The target was an MmcQ/YjbR family DNA-binding protein from Micromonosporaceae.

Target sequence: MVTWDRVCDLVSVLPEVEQGISYGTPACKIRGKLFARLLEDGERIAIFTHEREALLAAAPQTYTVPAHYANYPMVVVALDTADPVELSELLTESWRIRAPKRLAATLPR

Starting minibinder sequence: DKIESLIKFLLKFASEEDRKELEKYVKRYKKGEISLEEFVKTGLKKFIEKFYNDMQKNPDKYSDLQKRLIKKIYSKLKQ

Co-folded model of the target and the binder:
């Protein structure tokens, strides 16, 4: 099972990640920009992604889009059903979306 | 819901030719001219197989995440 502590471990390999609070819950930031946030239930996170439709198609039990996120490039992830390898890739994508382009380009493949 | 998300996903990756063809199937399905089963077998499966094969031949076109998701969707439709 994935917890917020595991999320923090997964993002620790990314450059310049800061942990903090956003909207009253734990969050990960890159140069002041939120890229992952624990929701108030402690069981789901919100992240940025360009692959929302694929995620919903692949695993609708894990990925949802609440109405208030519909106009943002975001998805909500249920941590208890998330695949850690897939989640690592998603967290990296979210970081890349929020990071300055020059910094994002330094991350090896 | 799942079907709508899958349609949007396929349209995101479709060429102009594939988009036109897929949109014809979607229109027929929404009008009731073909069943859900026929739409899945002839419309959705056909295009996801095409994208899966394209990914295998042209992996640099796709991110690691995109490749993972295409594989996952392909496996679900092969059942």
């Amino acid at each position: 099972m994935v917890t917020w502590d595991r999320v923090c471990d997964l993002v620790s390999v990314l450059p310049e990640v800061e942990q903090g609070i956003s909207y009253g819950t734990p969050a990960c930031k890159i140069r002041g920009k939120l890229f992952a946030r624990l929701l108030e239930d402690g069981e789901r996170i919100a992240i940025f992604t360009h692959e929302r439709e694929a995620l919903l198609a692949a695993a609708p039990q894990t990925y949802t889009v609440p109405a208030h996120y519909a106009n943002y490039p975001m998805v909500v992830v249920a941590l208890d059903t998330a695949d850690p390898v897939e989640l690592s890739e998603l967290l990296t994508e979210s970081w890349r979306i929020r990071a300055p382009k020059r910094l994002a380009a330094t991350l090896p493949r | 819901d799942k079907i709508e998300s899958l349609i949007k996903f396929l349209l995101k990756f479709a060429s102009e030719e594939d988009r036109k063809e897929l949109e014809k199937y979607v229109k027929r399905y929404k009008k009731g001219e073909i069943s859900l089963e026929e739409f899945v077998k002839t419309g959705l499966k056909k295009f996801i197989e095409k994208f899966y094969n394209d990914m295998q031949k042209n992996p640099d076109k796709y991110s690691d995440l995109q490749k993972r998701l295409i594989k996952k969707i392909y496996s679900k439709l092969k059942q």

All structures and effects on binding were computed rather than measured, with each outcome reflecting how a predicted interface was rated.

The first round combined Lys2Phe and Ser5Asn in helix 1 of the binder. Lys2 had rested against target Pro60, and Ser5 against target Leu56 and Ala57. The double mutant ranked far better than the starting design and became the incumbent. Phe2 lay on target Ala57, while Asn5 kept the partners of the serine. Elsewhere, binder Leu6 left target Ala57, binder Phe9 left target Glu53, and binder Lys12 lost its salt bridge to target Glu51. Binder Asp64 came up against target Glu89 despite their like charges. An aromatic ring covering the alanine methyl group may have improved hydrophobic burial, but the contributions of the two mutations could not be separated.

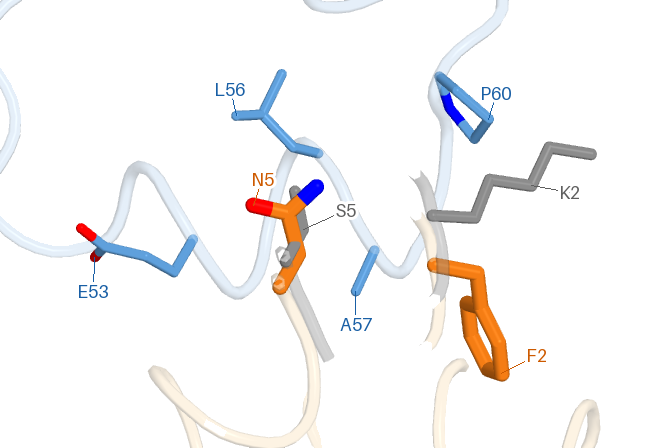
Lys2Phe and Ser5Asn near target Glu53, Leu56, Ala57 and Pro60, with old side chains in gray, new ones in orange and target residues in blue. These views use one predicted model apiece and draw its polar contacts as dashes; the text counts only contacts that most of the models share.

Round 2 introduced Leu65Lys in binder helix 4, where the leucine had touched target Glu51, Glu89 and Leu90. Predicted affinity decreased sharply, and the mutation was discarded. The variant could not be placed reliably on the target, so its contacts were unknown. A likely explanation was that the site beside target Leu90 needed a nonpolar side chain, and that the nearby glutamates did not repay the cost of partly burying a charge.

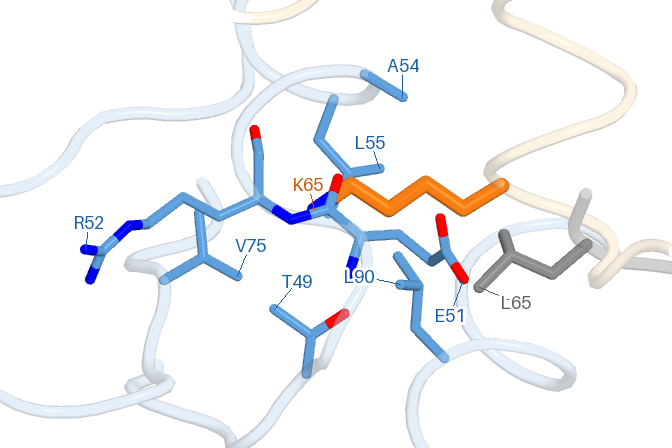
Leu65Lys superimposed on the earlier design's pose, with target residues including Glu51, Ala54, Leu55 and Leu90.

In round 3, Glu38Gln removed a negative charge from a position in binder helix 3 that had no consistent contact with the target. The variant ranked about level with the incumbent and was not adopted. The glutamine also stayed clear of the target, which probably explained the lack of effect.

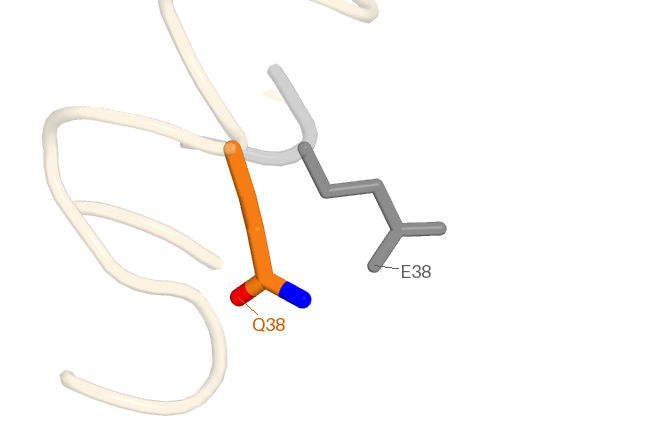
Glu38Gln, with no target residue near enough to be drawn.

Round 4 tested Phe9Thr in binder helix 1, replacing a ring that had leaned on target Ala54. The predicted effect was positive, and this variant became the incumbent. Thr9 still touched target Ala54 and also formed a hydrogen bond to its backbone, while the salt bridge between binder Lys12 and target Glu51 returned. Threonine offers a methyl group for packing and a hydroxyl for hydrogen bonding, a combination that may have suited a site where the small alanine left the target backbone accessible.

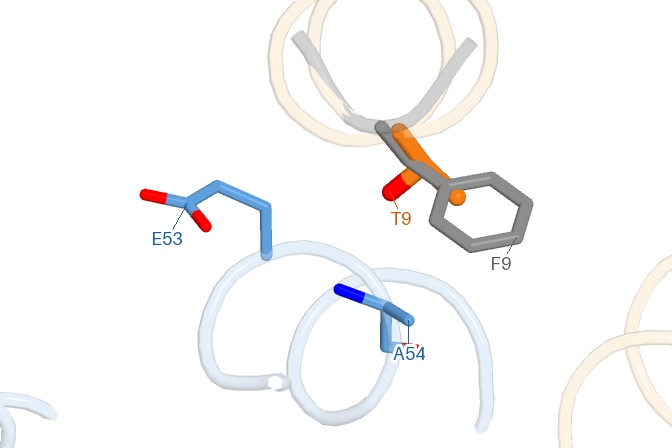
Phe9Thr beside target Glu53 and Ala54.

Arg68Lys, in binder helix 4, followed in round 5. The arginine had formed salt bridges with target Asp83 and Glu89 and had lain along Val85, Glu86 and Glu89. The variant ranked far worse and was dropped. Lys68 reached only target Glu89, retaining that salt bridge. Binder Leu65 also lost target Glu89, binder Ile73 lost target Ala54, and binder Lys76 lost its hydrogen bond to the backbone of target Ala57. Positive charge alone appeared insufficient: the broad guanidinium group of arginine could probably span this acidic patch in a way that the amine of lysine could not.

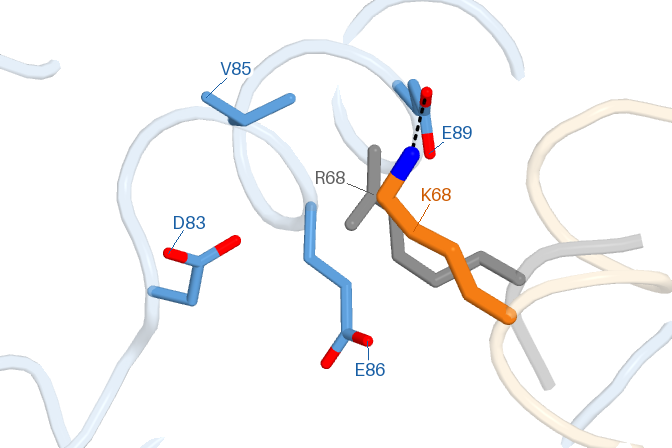
Arg68Lys with target Asp83, Val85, Glu86 and Glu89.

Round 6 applied Glu38Gln again, now to the binder carrying Thr9, in which Glu38 still had no regular partner on the target. Predicted affinity was essentially unchanged, and the incumbent stayed. As before, Gln38 remained outside the interface.

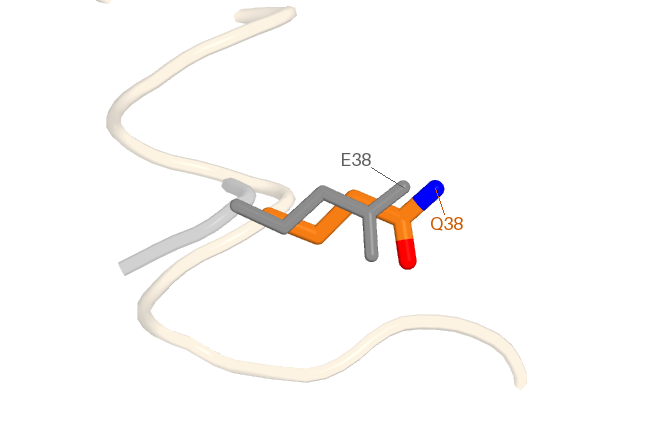
Glu38Gln in the binder, with no target residue within drawing range.

In round 7, Ile7Ser replaced a hydrophobic residue of binder helix 1 that had not steadily engaged the target. The predicted effect was neutral, and the mutation was not carried forward. Ser7 made no lasting contact either, suggesting that this position mattered little for recognition even though it belonged to an interface helix.

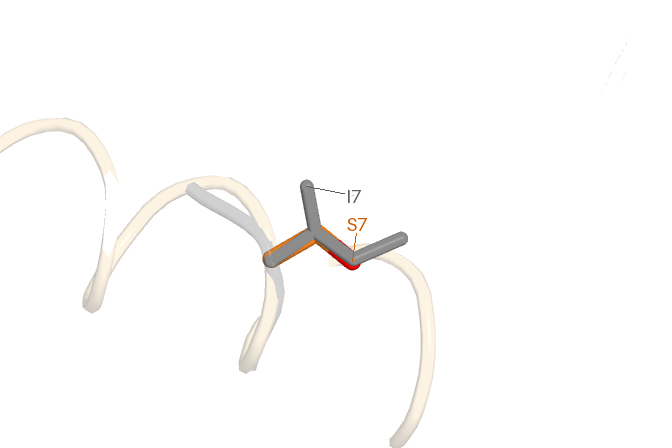
Ile7Ser, with no target residue close enough to appear.

Round 8 paired the reversion Thr9Phe with Gly43Ala in binder helix 3. Thr9 had touched target Ala54 and bonded to its backbone, whereas Gly43 had no stable target contact. The pair ranked about the same as the incumbent, which was retained. Phe9 lay against target Glu53 and Ala54 without the hydrogen bond, Ala43 stayed out of contact, and binder Lys12 switched its salt bridge from target Glu51 to Glu53. A decrease might have been expected from round 4. The rearranged contacts or the higher helix propensity of alanine may have compensated, but the contacts did not settle the question.

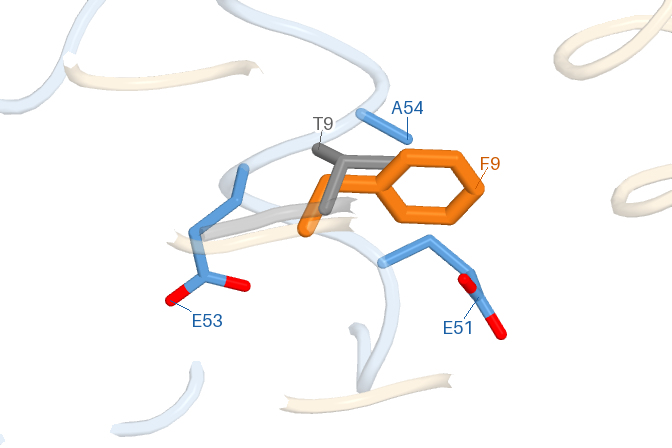
Thr9Phe next to target Glu51, Glu53 and Ala54.

Round 9 combined Thr9Lys with Lys72Met. Binder Thr9 had engaged target Ala54, and Lys72, in binder helix 4, had rested on target Ala58 while forming a salt bridge with Glu86. The predicted effect was strongly negative, and neither mutation was kept. No dependable binding arrangement emerged. Methionine could not have preserved the salt bridge, and a long, charged lysine may have fitted poorly against target Ala54. Either change, or both, could have caused the decline.

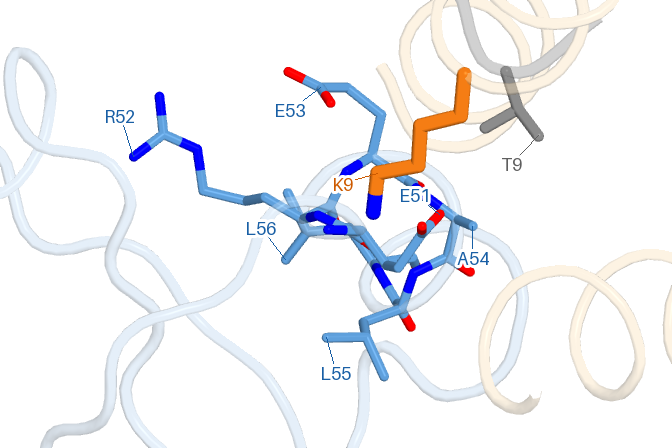
Thr9Lys overlaid on the earlier design's pose, alongside target residues Glu51 to Leu56.

In round 10, Lys12Arg altered a residue of binder helix 1 that had formed a hydrogen bond to the backbone of target His50 and a salt bridge with Glu51. The ranking hardly moved, so the incumbent remained. Arg12 reproduced both interactions and also lay against target His50. The two basic side chains seemed to do much the same job here, in contrast to binder position 68.

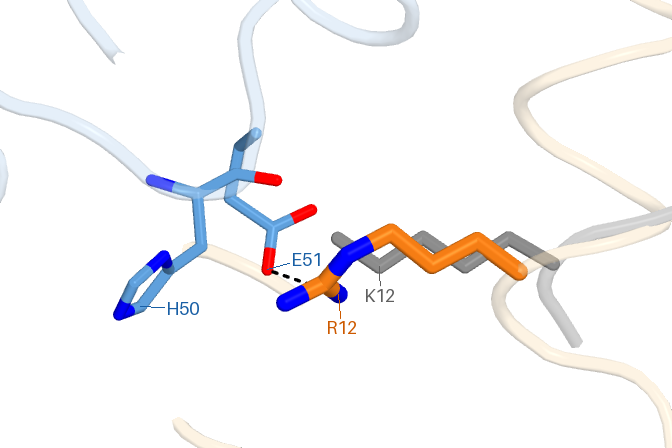
Lys12Arg with target His50 and Glu51.

Round 11 made the mutation Lys31Ser in binder helix 2, at a residue with no persistent target contact. Predicted affinity stayed about the same, and the mutation was left behind. The serine likewise found no partner on the target, so the lost charge and length presumably had little bearing on the interface.

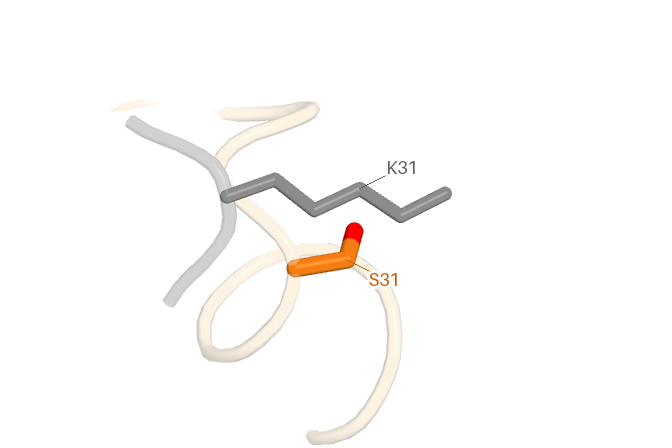
Lys31Ser, with the target too distant for any of its residues to be shown.

Phe2Tyr and Arg68His were tested together in round 12. Binder Phe2 had covered target Ala57, and binder Arg68 had spanned target Asp83, Val85, Glu86 and Glu89. The variant ranked far below the incumbent and was rejected. Tyr2 stayed on target Ala57, but His68 touched only target Glu89 and formed no salt bridge. Binder Asn5 lost target Ala57, binder Leu65 lost target Glu89, and binder Lys76 lost its bond to the backbone of target Ala58, although binder Thr9 gained one to the backbone of target Glu53. Given round 5, the shorter, mostly neutral histidine was the likelier cause, but a contribution from the tyrosine could not be excluded.

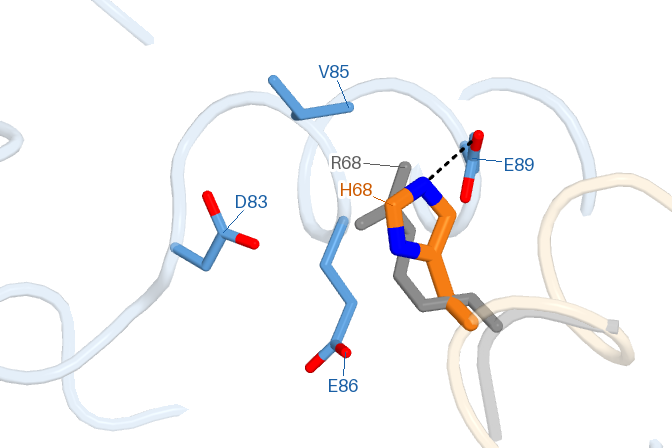
Arg68His with target Asp83, Val85, Glu86 and Glu89.

Round 13 changed neighbors in binder helix 4 through Leu65Ile and Gln66Thr. Leu65 had contacted target Glu51, Glu89 and Leu90, and Gln66 had both lain against and hydrogen-bonded to target Glu51. A large decrease in predicted affinity followed, leaving the incumbent in place. Ile65 touched target Glu86 and Leu90, and Thr66 kept the hydrogen bond to target Glu51 without the accompanying packing. Binder Arg68 lost target Val85, and binder Ile73 lost target Ala54. Both new residues branch at the beta carbon, which may have disturbed the fit or the local helix, though neither was tested alone.

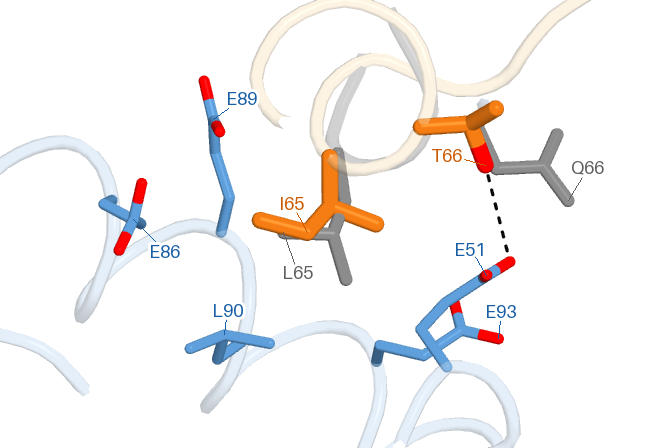
Leu65Ile and Gln66Thr among target Glu51, Glu86, Glu89, Leu90 and Glu93.

In round 14, Lys8Met in binder helix 1 accompanied Ile73Tyr in helix 4. Lys8 had lain against target Glu53, and Ile73 had sat over target Ala54, Ala57 and Ala58. The variant ranked much worse and was set aside. Its position on the target was too uncertain to assign contacts. Tyrosine may have been too bulky for the close approach to these alanines, although removing a positive charge beside target Glu53 could also have contributed.

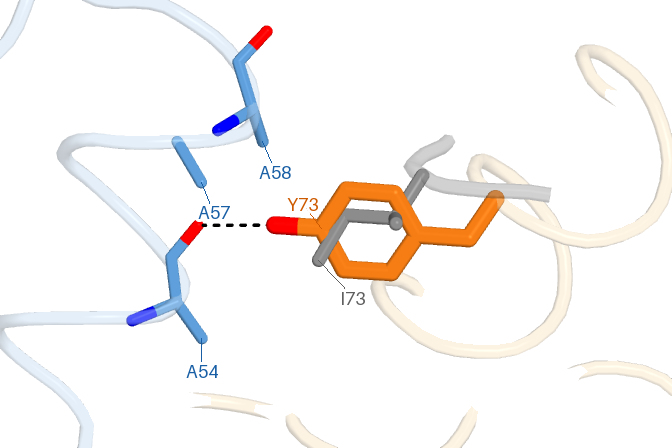
Ile73Tyr with target Ala54, Ala57 and Ala58.

Round 15 combined Asp64Pro with Leu65Lys in binder helix 4. Asp64 had touched the similarly charged target Glu89, and Leu65 had met target Glu51, Glu89 and Leu90. The predicted effect was large and negative, and the incumbent was kept. The complex again lacked a reliable geometry. Because Leu65Lys alone had done the same in round 2, it was probably sufficient to explain the result. Removing the aspartate did not rescue it, and the effect of the proline itself remained unknown.

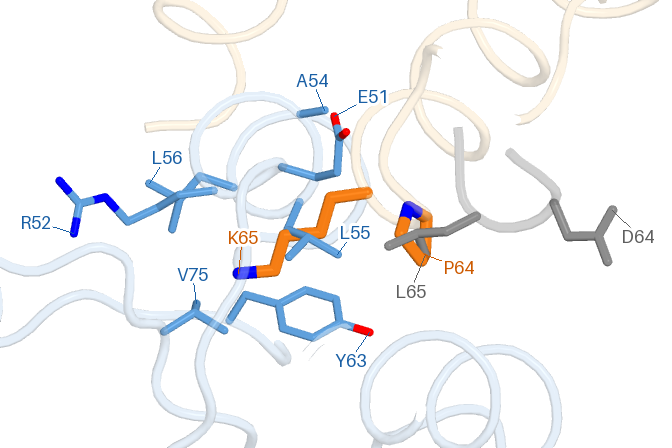
Asp64Pro and Leu65Lys mapped onto the earlier design's pose, with target residues including Glu51, Ala54 and Leu55.

Round 16 introduced Lys12His, replacing the binder lysine that had bonded to the backbone of target His50 and paired with the charge of Glu51. Predicted affinity increased, and the variant became the incumbent. His12 formed a hydrogen bond to target Glu51 in place of those interactions, and binder Thr9 gained a hydrogen bond to the backbone of target Glu53. A ring more compact than lysine or arginine may have let helix 1 settle more favorably, although the contacts explained the gain only in part.

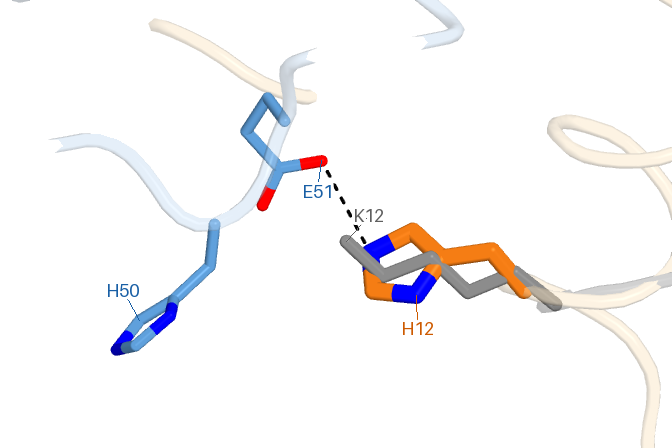
Lys12His beside target His50 and Glu51.

The design from round 16 was the best overall, carrying Lys2Phe, Ser5Asn, Phe9Thr and Lys12His. It ranked far better than the starting design, and its interface was predicted with confidence.

Final minibinder sequence: DFIENLIKTLLHFASEEDRKELEKYVKRYKKGEISLEEFVKTGLKKFIEKFYNDMQKNPDKYSDLQKRLIKKIYSKLKQ

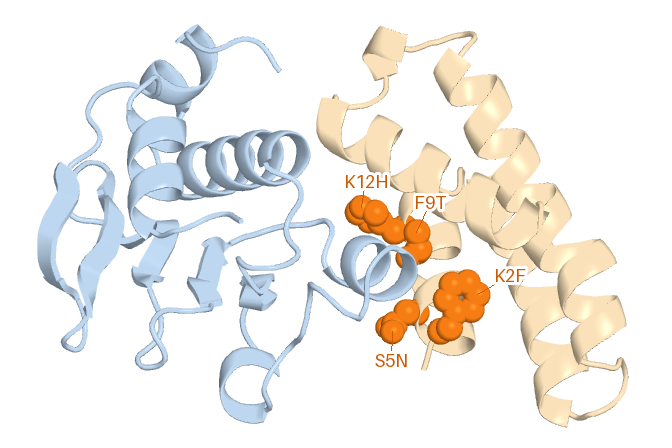
The whole final complex, with the target in pale blue, the binder in pale orange and side chains that differ from the start as orange spheres.

Taken together, the predictions favored a binder that covered target Ala54, Ala57 and Ala58 with helices 1 and 4 and met the surrounding acidic residues with basic or hydrogen-bonding side chains. In binder helix 4, the clearest preferences were arginine at position 68, bridging target Asp83 and Glu89, and leucine at position 65, against target Leu90. Paired mutations gave less direct support for keeping binder Gln66 at target Glu51, binder Lys72 at target Glu86 and the aliphatic binder Ile73 over the alanines. Binder Leu69 and Lys76 supplied nonpolar packing and hydrogen bonds to the target backbone, respectively, but were never varied.

In binder helix 1, the predictions favored phenylalanine at position 2 together with asparagine at 5, and histidine over lysine or arginine at 12. They also favored a small, hydrogen-bonding threonine at 9, although phenylalanine was tolerated there alongside Ala43. Mutations at binder positions 7, 31 and 38, outside the interface, made little difference. The predictions argued most directly against lysine at binder position 65 or 68, and, on the evidence of double mutants, against histidine at 68, beta-branched residues at 65 and 66, a bulky aromatic at 73, and lysine at 9 combined with loss of the charge at 72.